# Designing a minibinder against Haemophilus pseudouridine synthase

A protein surface that mixes nonpolar side chains with charged and polar groups poses two problems at once. A binder must fit closely enough to shield the nonpolar patches from water, yet any polar group it buries needs a new partner. The site studied here, on pseudouridine synthase from Haemophilus, was such a surface, with strands bearing valine and tyrosine bordered by largely polar loops.

The target sequence, possibly a single domain of the protein, was: MKKSLTLAVLSLCAASSVFAASDVPQEPQPTLYLSTYDMSGKTPTDLGKKDISRSAKAHQLCWVANGNFAKQITVTEVFKSPEKTTFAVSENPNAVKVSEDKKTHTITTTRDALNQGKTVVNCWKFDEKDPRGQYTIQVQVGEIVYDPLTFNVVK

The starting design, a helical minibinder of 68 residues, was: SPLTPEELLARFEKAIDEAAEGENPYERLDEAIEAFEEAMEGVDPAFVEKLVIKGQILYNNARKRLRQ

In silico complex, binder last:
Amino acid sequence: MKKSLTLAVLSLCAASSVFAASDVPQEPQPTLYLSTYDMSGKTPTDLGKKDISRSAKAHQLCWVANGNFAKQITVTEVFKSPEKTTFAVSENPNAVKVSEDKKTHTITTTRDALNQGKTVVNCWKFDEKDPRGQYTIQVQVGEIVYDPLTFNVVK
Amino acid sequence: SPLTPEELLARFEKAIDEAAEGENPYERLDEAIEAFEEAMEGVDPAFVEKLVIKGQILYNNARKRLRQ
């Protein structure tokens, strides 16, 4: 089971300075960075790759959105998997909506924007129950919908 | 002297563990987050992303324990 690590802070706050992706973008676009991190050290180490092992217990797949966000913000993560799977948010099981074929999972949570509203992050662990292969993730942070990104679950 | 990223994370982890075991755990967790955010203002910007990532994981784990 994949488990999301989330803040359980309530209430959507209106974004004040965040620019959504639109037909007429005027500010630098908020960025989204996806990578695998090694959590075994005292601080995380960016491995600089989009391959996530389902056997390396200290590895997590993380995305980092940099921008200007409301202190509390709604996050939507849409995963597409190569085979049927499950995603779990232990602190909010109802956050997950699953497609009929169990290959698309939509996860909606409320998170704090940290670093004075400039950073939103989430991380996922994978294990042996998760199918290997190519996945996509599409993240929305508030009104900003980022392009889908690809990652691989490996042994 | 300023805290290293490792010392900052260690202080945060201690604060959230103590908050989760004490009275008014959600209020004390919020206080721990405020202190974490304040301390990050003094840290080399090159380490801020790492601090946010690990801090978020530590906080989420503490919240899971309170819901059990």

Every structure and binding outcome described here was predicted by computation, and none was measured. Each trial made one replacement in the best design so far, called the baseline.

1. A46K, in helix 3 of the binder, left predicted binding essentially unchanged. Neither alanine nor the longer, positively charged lysine made a lasting contact with the target, which probably explained the indifference. The starting design remained the baseline.

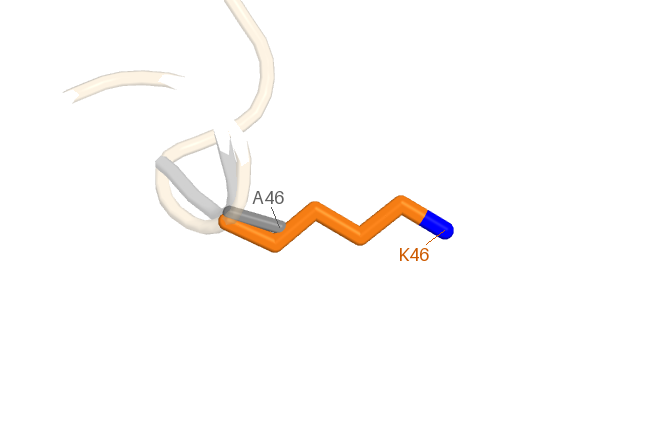
Close-up of A46K, with the old side chain in gray and the new one in orange; target residues, blue in other close-ups, are too distant to appear. Each close-up shows one of several predicted models, with close polar atoms joined by dashes; the description keeps to bonds found in a majority of the models.

2. Q56L, in helix 3, was predicted to be harmless but no improvement. Glutamine had rested against target Leu7 and Val121, whereas leucine lay against target Leu114, Thr119, Val120 and Val121. The binder shifted, bringing its Ile33 to target Leu114 and its Glu49 into a hydrogen bond with target Asn66. Meanwhile, binder Glu6 left target Lys42 and Thr43, and binder Glu41 lost its hydrogen bond to target Gln116. Gains and losses may have cancelled, and Gln56 stayed.

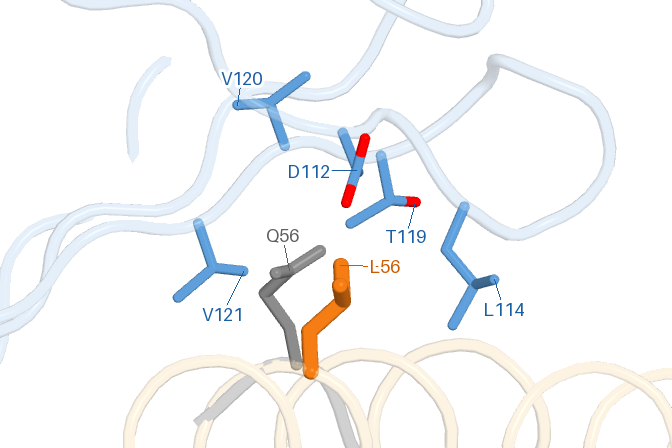
Q56L, with the old binder laid onto the new pose, beside target Asp112, Leu114, Thr119, Val120 and Val121.

3. V48F was predicted to weaken binding severely. Valine, on helix 3, had sat against Asn115 in a target loop. With phenylalanine the binder could not be placed reliably on the target, so there were no trustworthy new contacts to explain the loss. The replacement was discarded.

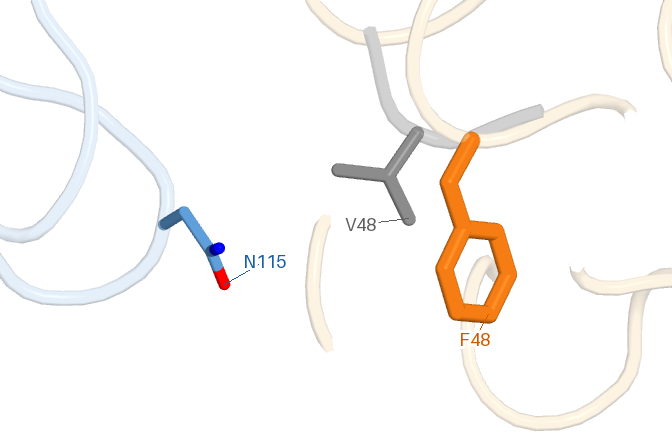
V48F, shown with target Asn115.

4. K64A was predicted to strengthen binding. Near the end of helix 3, lysine had contacted target Ser90, while alanine met both Ser90 and Glu91. Binder Asn60 also reached target Glu91, and binder Ile33 settled against target Leu114. Although a lysine might seem a natural partner for an acidic loop, it had formed no salt bridge there, and a methyl group plausibly let the helix approach more closely. This design became the baseline.

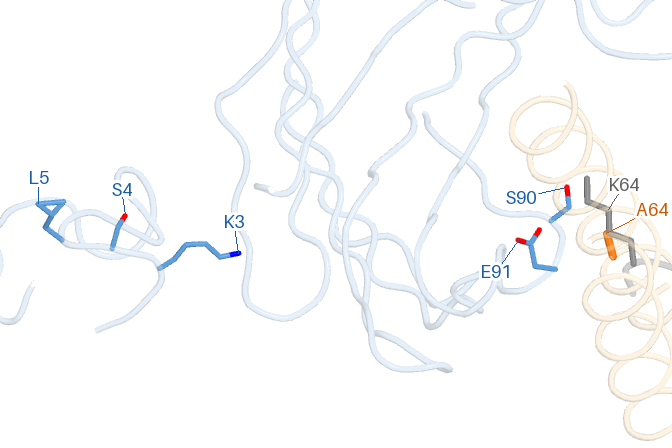
K64A among target Lys3, Ser4, Leu5, Ser90 and Glu91.

5. With Q56V, predicted binding was improved. In the current baseline glutamine lay against target Val121; valine only grazed target Leu114 and Val121, and binder Lys50 lost contact with target Thr43. Added contact therefore did not account for the gain. One interpretation was that a compact nonpolar group suited this patch, removing a polar amide without moving the binder as leucine had. Val56 was carried forward alongside Ala64.

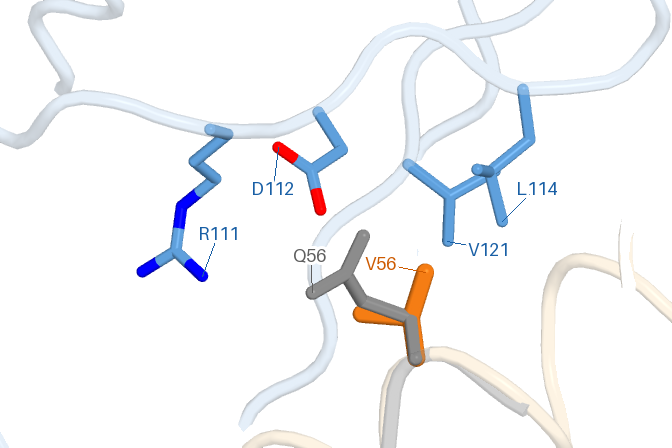
Q56V near target Arg111, Asp112, Leu114 and Val121.

6. The predicted effect of E6D, in helix 1, was negative. Glutamate had spanned target Lys42 and Thr43, but aspartate, with the same charge and one methylene fewer, reached only Lys42. Binder Lys50 also lost its hydrogen bond to the backbone of target Pro44. In this baseline, the longer side chain may have helped hold the binder against that loop. Glu6 was retained.

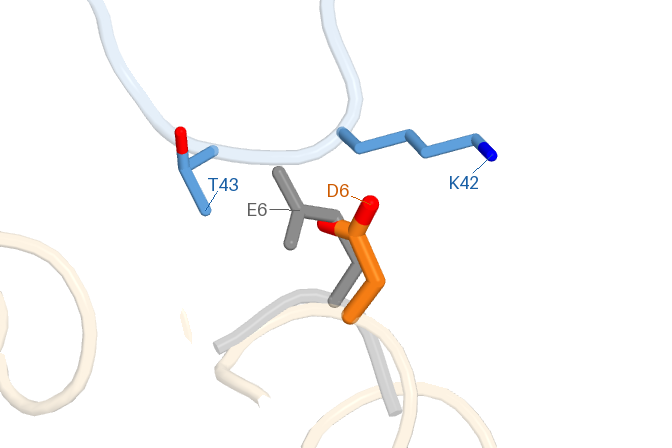
E6D beside target Lys42 and Thr43.

7. V56G was predicted to be harmful. Valine had brushed target Leu114 and Val121, while glycine kept only a marginal contact with Leu114. The binder moved and made new contacts, including one from its Leu9 to target Thr43, but its Glu6 left target Lys42 and Thr43 and its Glu34 lost a salt bridge to target Lys71. Glycine offers no side chain and tends to destabilize helices, and either property could have unsettled the fit. The baseline kept Val56.

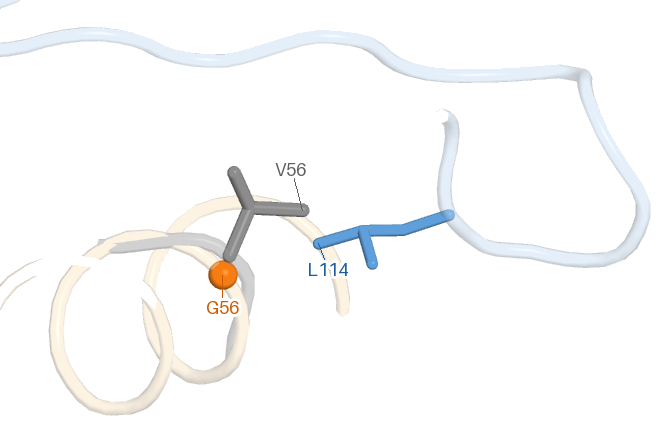
V56G and target Leu114, with the old binder superimposed on the new pose.

8. R11E had no appreciable effect on predicted binding. This helix 1 position made no persistent contact with the target as either arginine or glutamate, so even a reversal of charge apparently mattered little. The replacement was not adopted.

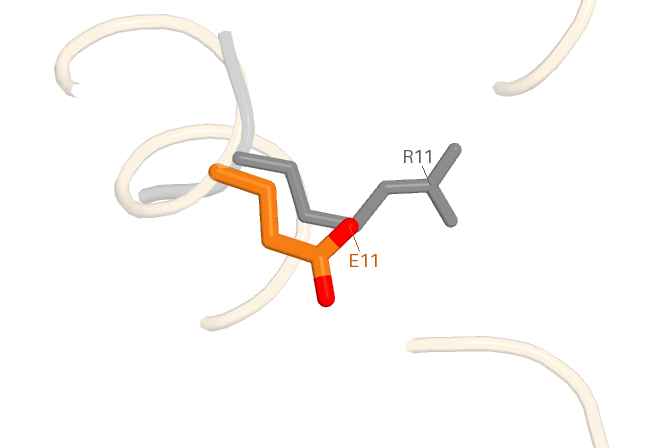
R11E, with no target residue near enough to be drawn.

9. E37D, in helix 2, was predicted to be helpful. Glutamate had lain against target Leu114 and Asn115 and formed hydrogen bonds to the backbone of Asn115 and Gln116. Aspartate kept the Leu114 contact and the bond to Asn115. Elsewhere, binder Glu41 came against target Gln116, and binder Lys50 regained target Thr43 while losing its bond to the Pro44 backbone; binder Glu6 parted from target Thr43. These exchanges gave no clear explanation, although the shorter acid may have seated helix 2 better against the loop. Asp37 joined the baseline.

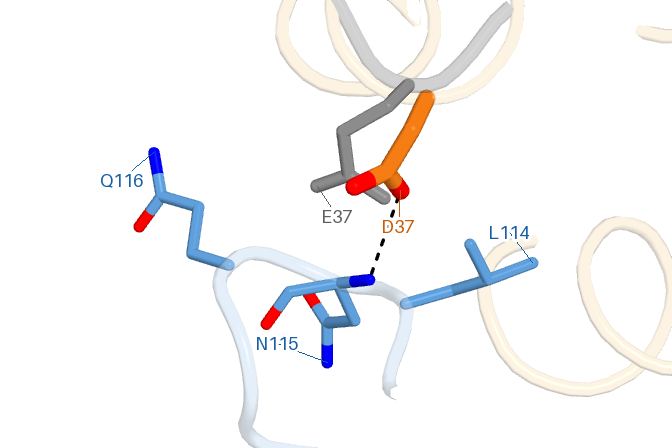
E37D next to target Leu114, Asn115 and Gln116.

10. Predicted binding was reduced by A64I. Alanine had touched target Ser90 and Glu91, whereas isoleucine retained only Ser90. Binder Asn60 also separated from target Glu91, and binder Lys50 from target Thr43, and a new hydrogen bond from binder Arg67 to the backbone of target Ser90 did not compensate. Both lysine and isoleucine had now fared worse than alanine, which suggested that small size mattered more here than hydrophobicity. Ala64 was kept.

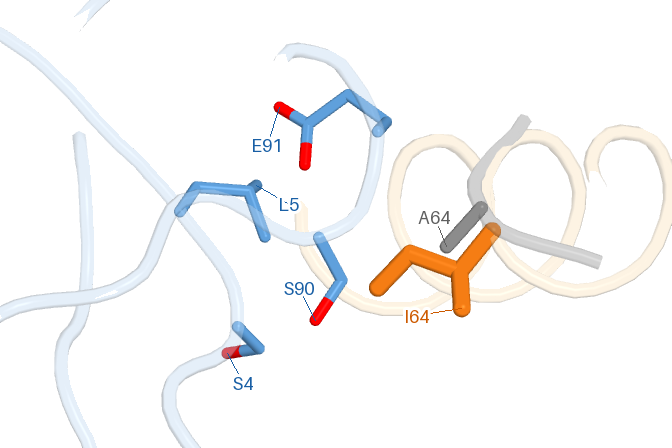
A64I with target Ser4, Leu5, Ser90 and Glu91.

11. E6D, tried again on the newer baseline, was predicted to be harmless. Glutamate now contacted only target Lys42, and aspartate did the same. The interactions lost in trial 6 had already disappeared with E37D, so shortening the side chain presumably had little left to cost. The effect of a replacement could thus depend on the rest of the design. With nothing gained, Glu6 stayed.

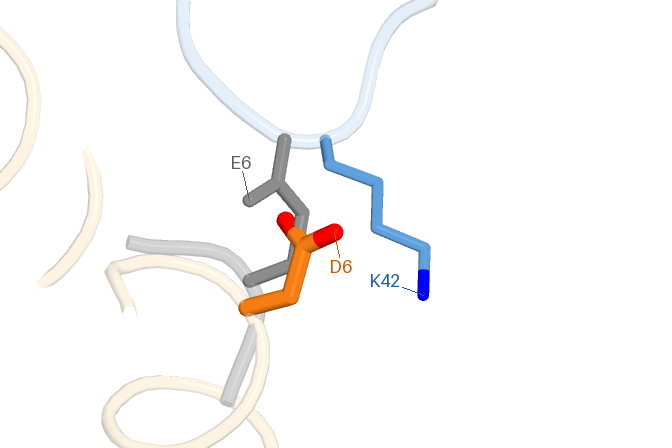
E6D beside target Lys42.

12. K50A left predicted binding about where it had been. Lysine, on helix 3, had leaned on target Thr43 and Pro44, which alanine could scarcely reach. Those contacts appeared to contribute little overall, perhaps because holding a flexible lysine in place offset the benefit. The baseline was unaltered.

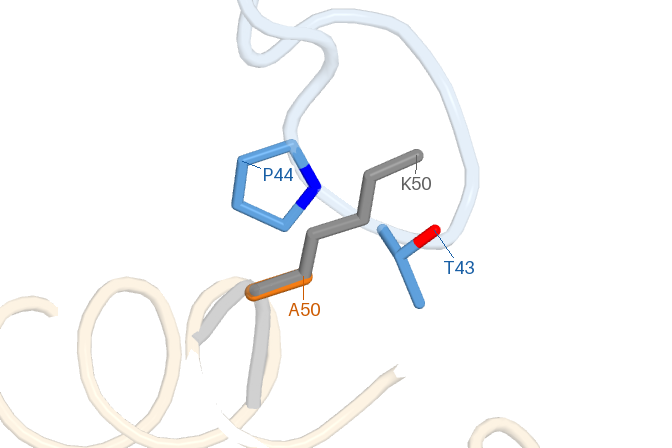
K50A opposite target Thr43 and Pro44.

13. The predicted effect of E49I was neutral. Glutamate, on helix 3, had made a hydrogen bond to target Tyr37 and contacted target Val64, but it also lay near the like charge of target Asp46. Isoleucine kept only the Val64 contact, while binder Ile53 gained one with target Cys62. Relief of repulsion may have balanced the lost hydrogen bond. Glu49 remained in place.

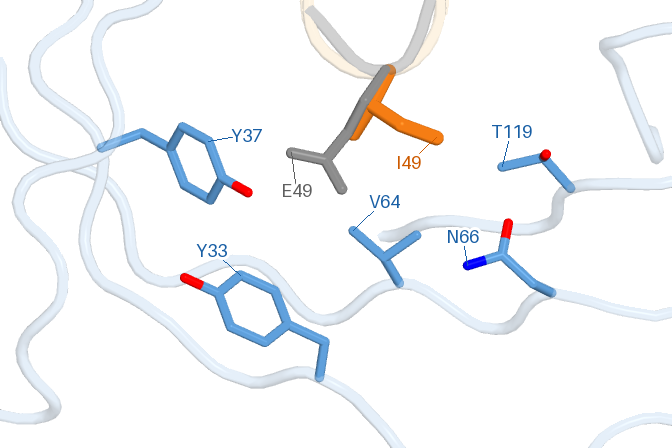
E49I among target Tyr33, Tyr37, Val64, Asn66 and Thr119.

14. R63Q was predicted neither to strengthen nor to weaken binding. Both side chains, late in helix 3, made only glancing contact with target Glu91, although binder Glu49 lost its hydrogen bond to target Tyr37 in the variant. Arginine had formed no salt bridge with Glu91, which probably made its charge dispensable. The replacement was not carried forward.

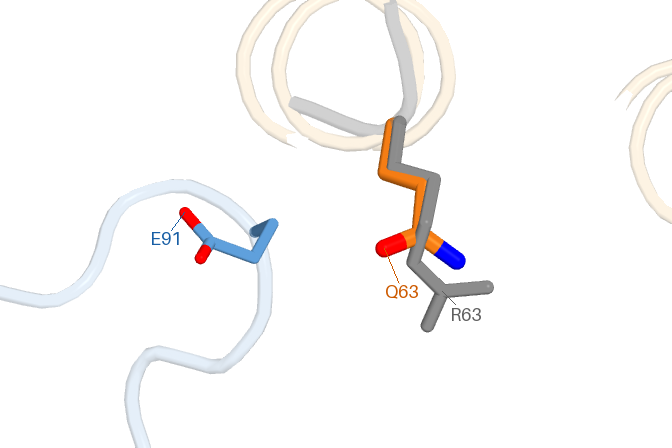
R63Q near target Glu91.

15. With E41K, predicted binding was effectively unchanged. Glutamate, on helix 2, had both touched target Gln116 and formed a hydrogen bond with it; lysine preserved the contact without the bond. Binder Asp37 gained a hydrogen bond to the backbone of the same glutamine, while binder Lys50 left target Thr43. The uncharged glutamine seemed to accept a neighbor of either charge, and the new bond may have made up for the old. Glu41 was retained.

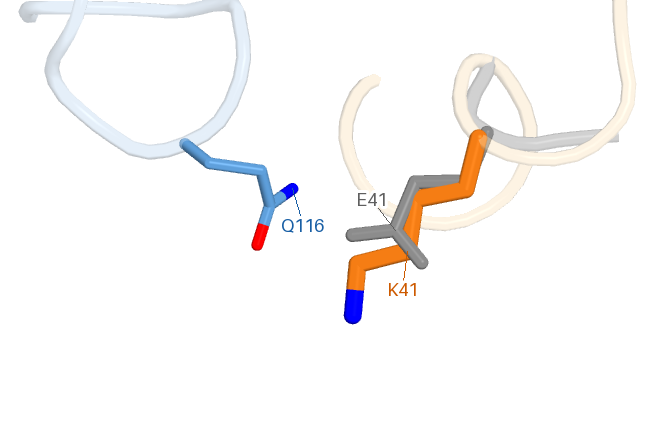
E41K alongside target Gln116.

16. Y59F was predicted to be harmless, though without benefit. Either ring on helix 3 merely skimmed target Asp112, suggesting that the tyrosine hydroxyl did little at the interface. The salt bridge between binder Glu34 and target Lys71 disappeared with no evident penalty. The baseline kept Tyr59.

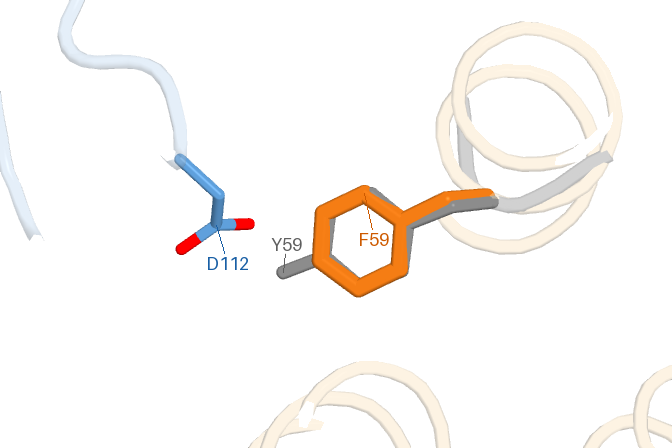
Y59F near target Asp112.

17. V48Y made little difference to predicted binding. Valine had rested on target Asn115, whereas tyrosine touched it only lightly, and binder Lys50 lost contact with target Thr43. Since tyrosine is larger than phenylalanine, bulk alone could not explain the severe loss in trial 3. The hydroxyl group or the replacements adopted in between might have mattered, but the contacts did not settle the question. Val48 was kept.

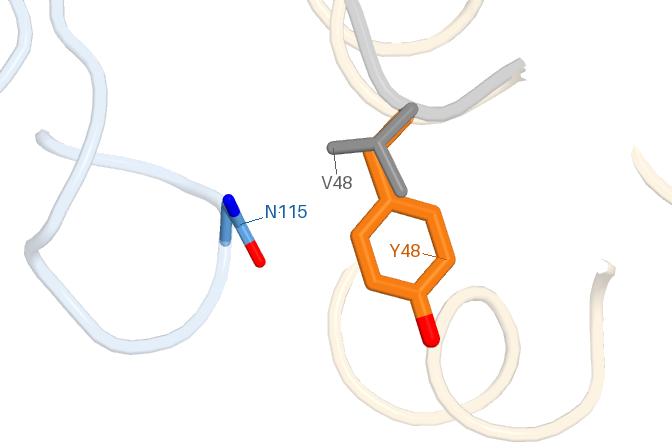
V48Y, shown with target Asn115.

The best design was the baseline established in trial 9, carrying E37D+Q56V+K64A. Its predicted binding was greatly improved over that of the starting design, and its interface was modelled with confidence.

Its sequence was: SPLTPEELLARFEKAIDEAAEGENPYERLDEAIEAFDEAMEGVDPAFVEKLVIKGVILYNNARARLRQ

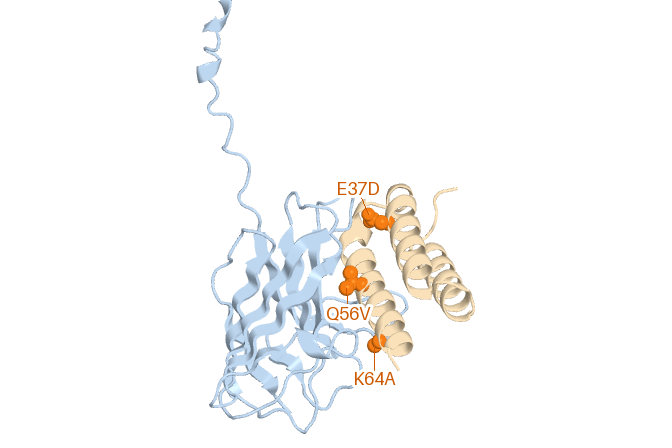
The whole final complex, with the target in pale blue, the binder in pale orange and the side chains of E37D+Q56V+K64A as orange spheres.

The predictions favored a binder that laid a nonpolar face of helix 3 across the target's strands and adjoining loops. Binder Val52 met target Leu114, Thr119 and Val121; binder Ile53 met target Tyr37, Pro44 and Val121; binder Val56 met target Val121; and binder Ile57 met target Met39 and Cys123. From helix 2, binder Ile33, Asp37 and Glu41 held the target loop from Leu114 to Gln116, while binder Asn60, Ala64 and Arg67 lined the loop from target Ser90 to Pro93. Several of these positions, including 52, 53 and 57, were never varied, so their importance was inferred from contacts alone.

Where the trials showed a preference, the predictions favored compact side chains on the binder: a short acid at position 37 to meet the target backbone, a small branched nonpolar residue at 56, and alanine at 64. They disfavored glycine at 56, lysine or isoleucine at 64 and, at least in the starting design, phenylalanine at 48. Glutamate was preferred to aspartate at position 6 only in the baseline where it reached target Thr43. The replacements that altered charge at binder positions 11, 41, 46, 49, 50 and 63 brought no predicted gain, which suggested that this site rewarded a close fit more than adjustments of charge.